# Substitutions in a minibinder against a PadR-family regulator

The target is the transcription regulator PadR N-terminal domain-containing protein from the Terrabacteria group.

Target sequence: MARTMSEPTYFILAALLDGPSHGYGVIKLAEQESGGRVRLAVGTLYGALDRLAGAGLVELDREETVQGRPRRYYRITPAGREAVTAEAERMRQAARAVTRRISPRTAQA

Starting minibinder, 88 residues: SKEEELDAILKRIDALLAYALKNGFISKKQYDEIVQSMAGPPNGVDVAARLIVILQKIMRANPGSSKFAEEVEKLARDFEEFRKKYGV

Backbone model:
Amino acid sequence: MARTMSEPTYFILAALLDGPSHGYGVIKLAEQESGGRVRLAVGTLYGALDRLAGAGLVELDREETVQGRPRRYYRITPAGREAVTAEAERMRQAARAVTRRISPRTAQA
Amino acid sequence: SKEEELDAILKRIDALLAYALKNGFISKKQYDEIVQSMAGPPNGVDVAARLIVILQKIMRANPGSSKFAEEVEKLARDFEEFRKKYGV
């Protein structure tokens, strides 16, 4: 059982923080927000969404019909919001280990 | 487990779609349309089913690639065995 969230999972959850989205929207936003590092293939995306739903971190928001085809929107749950927020804080603390050492004040000592 | 086997199937689908893109069987625009068309499925099994049908269409449109066709046909058989095994 992994304690550290994968980078793709992080950006999937992050993509849902501003509101519900369908999978195509998640793929585009994950790529944009990761600076191109996270490029989700369609099978990987929907497999991840299925697993995140089973873990209670995302859920179906609504279903609508677009041009005769069903479209499902996913939303992040409160548990998902907590998980991605905790991971963001972990990464912020990790980054601080570097940034505090390249401070001009520290470098002058 | 059912989840592990489904993940393996989805990974094989992704590899075959990537191969199709690299070899020009589909364009990036066509790939994006495939992703957009998956907006409806409620679970990974339904997604896999739809993507395998799409791979079969790509296979039939590109008959000169026997290795691609062989892999798509094997994947389709493995998926049907998966469905029977888990009652899905």

All structures and binding effects here are computed rather than measured, so they may be mistaken.

## Candidate 1: G40E

Glutamate replaces G40, a binder loop residue whose backbone hydrogen-bonds to target R72. Predicted binding is far weaker than for the starting design, which remains the parent, the best design so far. The model cannot place the variant reliably, so no contacts explain the loss, though the loop may need glycine's small size or flexibility.

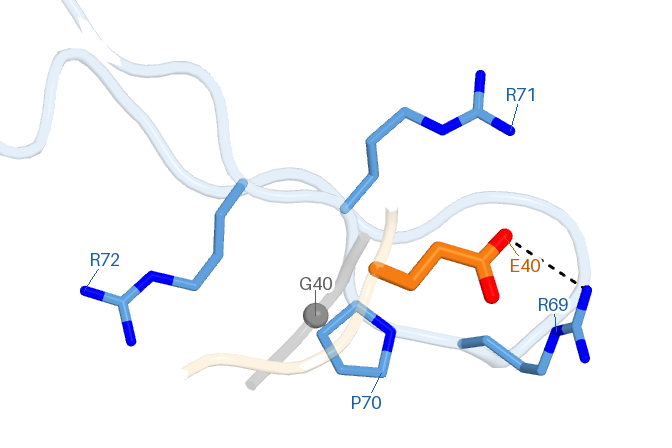
G40E near target R69, P70, R71 and R72, with the old side chain gray, the new one orange and target residues blue. In every panel, a dashed line is a polar contact in that particular model; the text goes by what most predictions agree on, which may be fewer bonds.

## Candidate 2: M38A

In binder helix 2, M38 lies against target V42 and Y46 and hydrogen-bonds to Y46 through its backbone. Trimming it to alanine is computed to be unfavorable. A38 keeps only the packing against Y46, and the hydrogen bonds from binder Y31 and G40 to the target also disappear. Methionine's length probably lets it cover both hydrophobic residues and steady its neighbors.

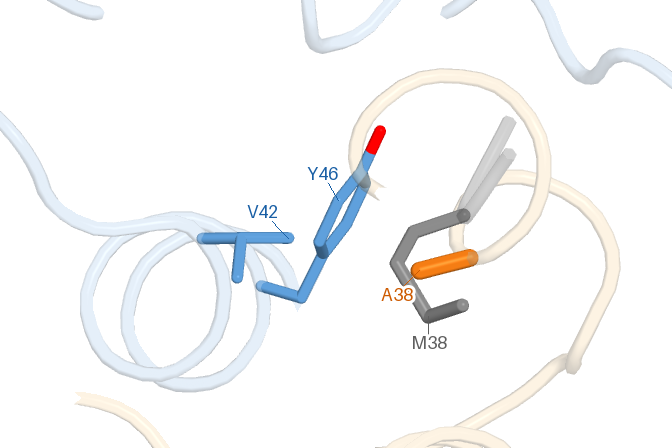
M38A with target V42 and Y46.

## Candidate 3: G40D

Binder G40, with its backbone bond to target R72, now becomes aspartate. This candidate scores below the parent. D40 forms a salt bridge with R72 and a backbone hydrogen bond to target Y74, while binder Y31 loses its bond to the backbone of target V42. The charge pairing apparently does not repay the cost of giving up glycine.

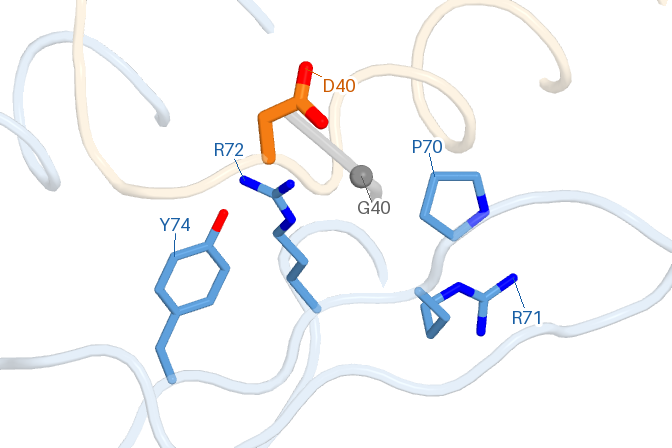
G40D beside target P70, R71, R72 and Y74.

## Candidate 4: P41A

Alanine replaces the next binder loop residue, P41, which only grazes target R72 and Y74. Predicted binding is greatly improved, and this candidate becomes the parent. The backbone hydrogen bond to R72 now comes from A41 instead of G40. Proline restricts the backbone and lacks an amide hydrogen, so removing it plausibly lets the loop settle better against the target strand.

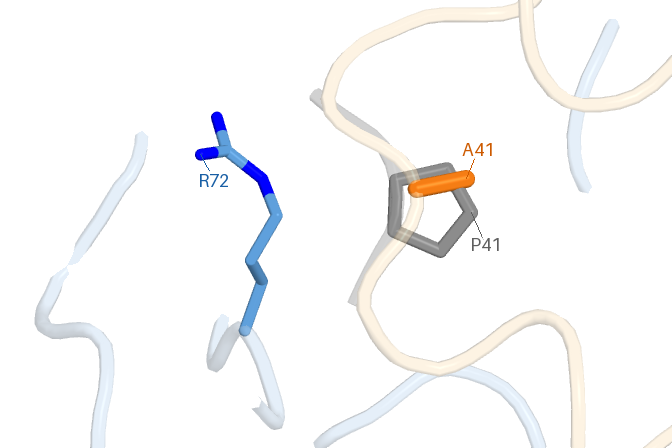
P41A with target R72.

## Candidate 5: V35E

V35, in binder helix 2, rests against target Y24 and V42. With glutamate here, the candidate scores far below the P41A parent. E35 still touches Y24 but leaves V42, and binder A41 loses its bond to target R72. The likely problem is a charge placed on a hydrophobic patch with nothing to compensate it.

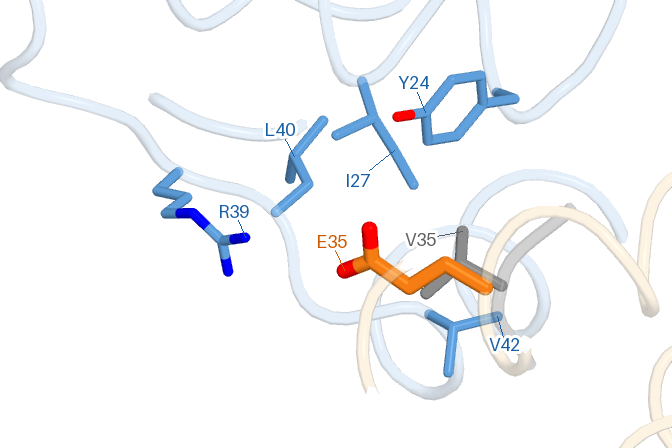
V35E among target Y24, I27, R39, L40 and V42.

## Candidate 6: D14N

D14, in binder helix 1, sits against target A41 and G43, hydrogen-bonding to the backbone of G43 and T44 and to the T44 side chain. Changing it to asparagine sharply reduces predicted binding. N14 keeps these contacts except the bond to the T44 backbone. Aspartate probably caps the start of this target helix, where exposed amides favor a negative acceptor over a neutral group of similar shape.

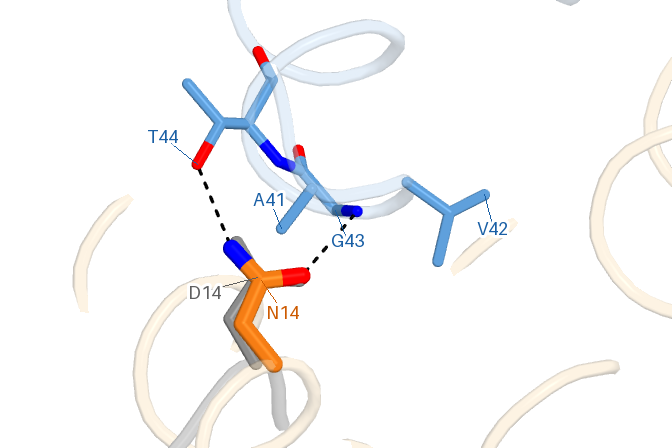
D14N with target A41, V42, G43 and T44.

## Candidate 7: G40D

Aspartate is tried at binder position 40 again, now in a parent where G40 makes a backbone-to-backbone hydrogen bond with target P70. The substitution is computed to be strongly unfavorable. D40 touches P70 without making that bond, which suggests that the pairing relies on a conformation easiest for glycine.

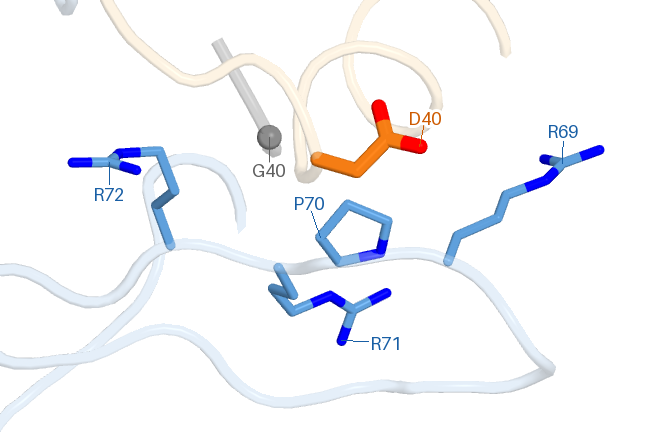
G40D near target R69, P70, R71 and R72.

## Candidate 8: V47E

Glutamate takes the place of V47, through which binder helix 3 leans on target Y46. Predicted binding is much weaker, and no dependable arrangement of the complex emerges. One can only infer that a carboxylate is a poor replacement for a nonpolar group against the aromatic ring.

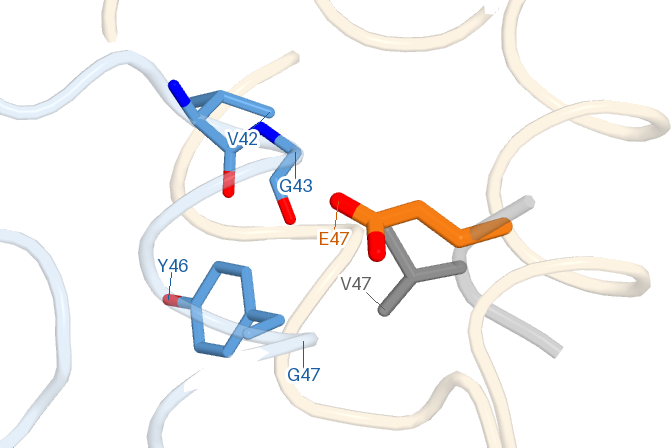
V47E with target V42, G43, Y46 and G47.

## Candidate 9: G40Y

Tyrosine replaces binder G40, the backbone partner of target P70. The result scores far below the parent. Y40 spreads over target R69, P70 and R71, and binder D32 gains contact with target Y24, but the backbone bonds to P70 and from binder A41 to target R72 are gone. Added surface seems to matter less here than loop geometry.

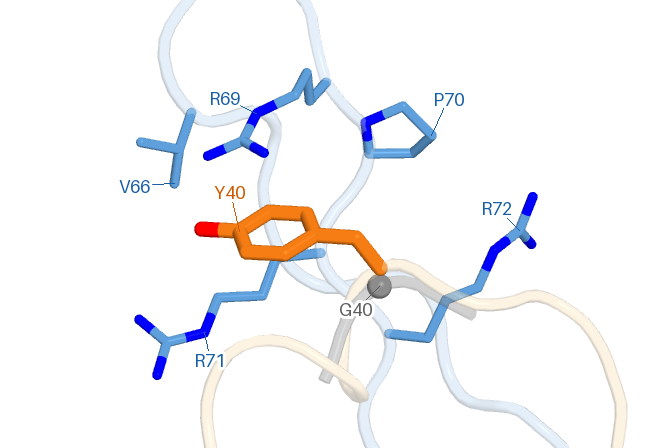
G40Y among target V66, R69, P70, R71 and R72.

## Candidate 10: Q36E

Q36, in binder helix 2, contacts target Y24. Converting it to glutamate leaves predicted binding essentially unchanged, and the parent is kept. E36 trades the Y24 contact for a salt bridge with target R71, perhaps an exchange of similar worth.

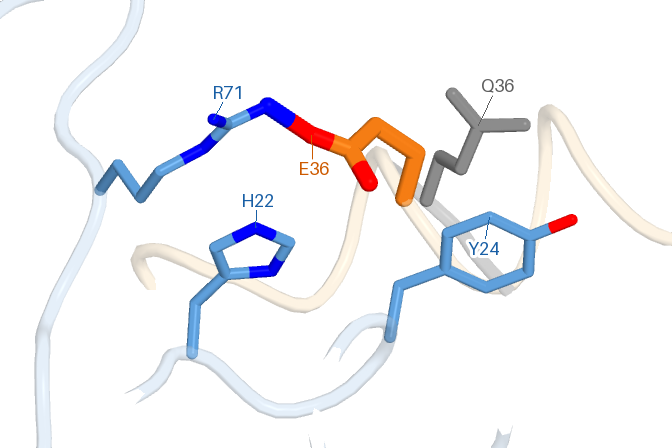
Q36E with target H22, Y24 and R71.

## Candidate 11: A41E

Binder A41, whose backbone bonds to target R72, becomes glutamate. Predicted binding is greatly reduced. E41 loses the bond and merely brushes target R72 and Y74, while binder R50 comes near the like-charged target R69. Since alanine outperforms both proline and glutamate, the loop may need a small residue that leaves its backbone free.

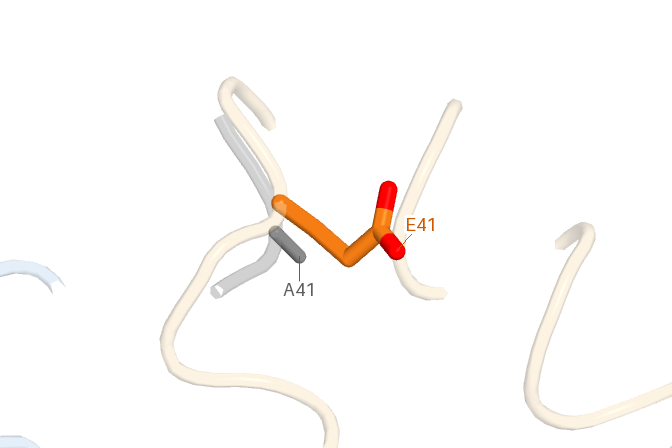
A41E, with no target residue close enough to be drawn.

## Candidate 12: D7K

Lysine reverses the charge of D7, which forms a salt bridge from binder helix 1 to target R51. The candidate scores about level with the parent and is not carried forward. K7 lies against R51 despite their shared positive charge. The salt bridge may contribute little, or the new packing may offset its loss.

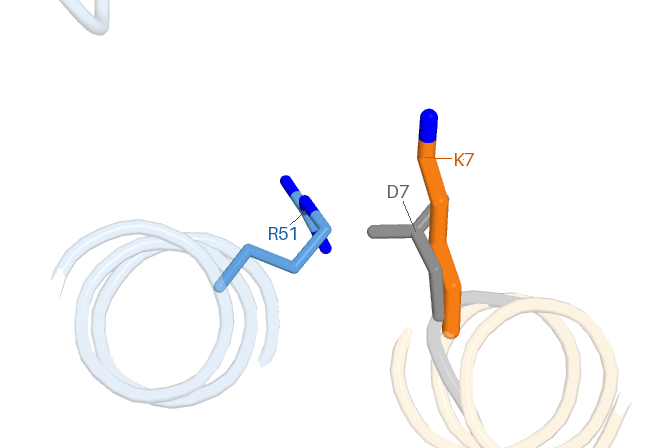
D7K with target R51.

## Candidate 13: E3Q

Glutamine replaces E3, which sits early in binder helix 1 and has no persistent target contact. Predicted binding is stronger, so the parent now carries E3Q+P41A. Q3 rests against target R51. That contact may account for the gain, although it does not explain why a neutral amide does better than an acid near arginine.

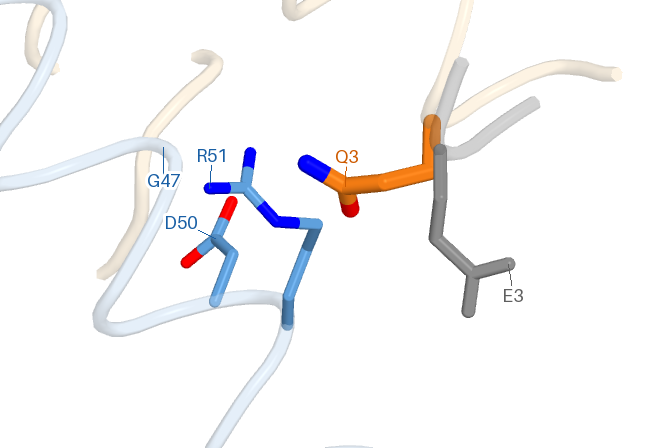
E3Q near target G47, D50 and R51.

## Candidate 14: E4D

The neighboring binder residue, E4, also lacks a lasting contact and is shortened to aspartate. Predicted binding is about the same, and the parent stays. D4 gains a salt bridge with target R51, while binder L51 loses contact with target V42. These changes may cancel, or each may simply be small.

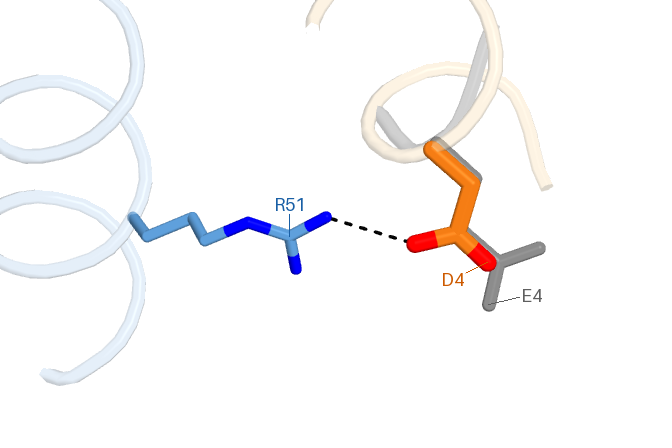
E4D with target R51.

## Candidate 15: D32E

D32, in binder helix 2, only skims target Y24. Lengthening it to glutamate is computed to be roughly neutral, and the substitution is not retained. E32 remains just as marginal, consistent with a peripheral position. Binder Y31 regains its hydrogen bond to the backbone of target V42, without evident benefit.

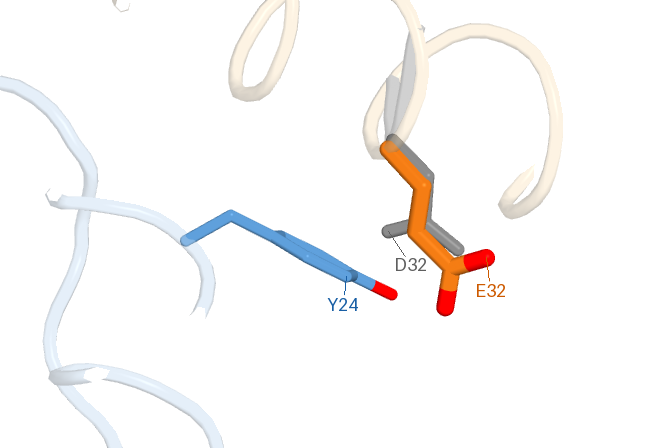
D32E with target Y24.

## Candidate 16: D14Y

Tyrosine replaces binder D14, the hydrogen-bonding partner of target G43 and T44. This candidate scores far below the parent, and its position on the target is uncertain. A bulky ring presumably cannot reproduce the carboxylate's bonds and may crowd the start of the helix.

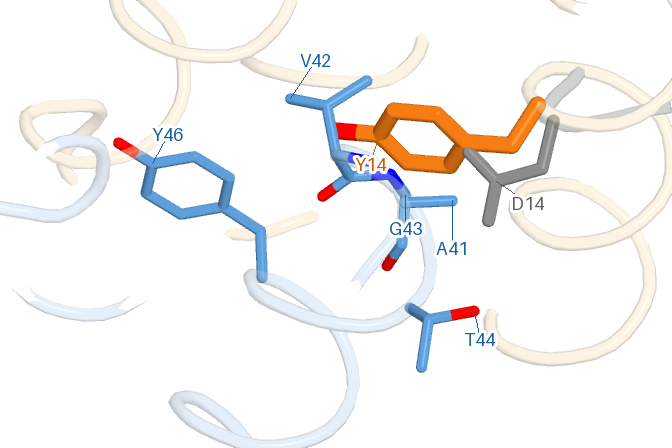
D14Y laid onto the parent's pose, with target A41, V42, G43, T44 and Y46.

## Candidate 17: D14T

Binder D14, seated against target A41, G43 and T44, is changed to threonine. Predicted binding is far weaker, again with no trustworthy placement. Threonine is small and polar, so bulk alone is unlikely to explain the losses at this position. Asparagine, tyrosine and threonine all lack the carboxylate.

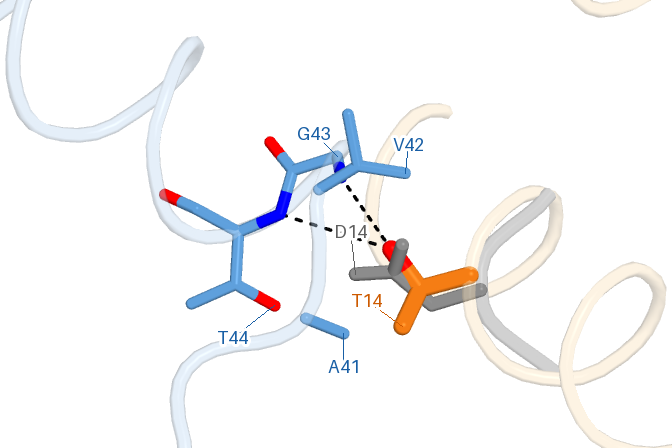
D14T with target A41, V42, G43 and T44.

## The resulting design and what the target favors

The best design carries E3Q+P41A, and its predicted binding is far stronger than that of the start, with a confidently modelled interface.

Final sequence: SKQEELDAILKRIDALLAYALKNGFISKKQYDEIVQSMAGAPNGVDVAARLIVILQKIMRANPGSSKFAEEVEKLARDFEEFRKKYGV

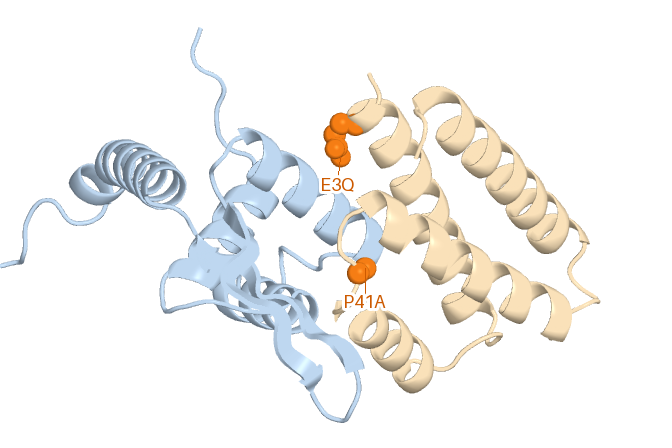
The whole final complex, with the target pale blue, the binder pale orange and the E3Q and P41A side chains as orange spheres.

The predictions favor aspartate at binder position 14, hydrogen-bonded to target G43 and T44, where even asparagine is costly. They also favor hydrophobic side chains at binder V35, M38 and V47, covering target Y24, V42 and Y46. Glutamate at 35 or 47 and truncation to alanine at 38 are disfavored.

Along the target strand from P70 to R72, backbone fit appears to count most. In the final model, binder G40 pairs with P70, and the backbone bond to R72 comes from binder A39 rather than A41. The preferred loop has glycine at 40 and alanine at 41. It avoids tyrosine at 40, proline at 41 and acids at either, despite the target's nearby arginines.

The periphery is more tolerant. Glutamine is favored at binder position 3, but making or breaking a salt bridge from binder position 4, 7 or 36 to target R51 or R71 leaves predicted binding about where it was.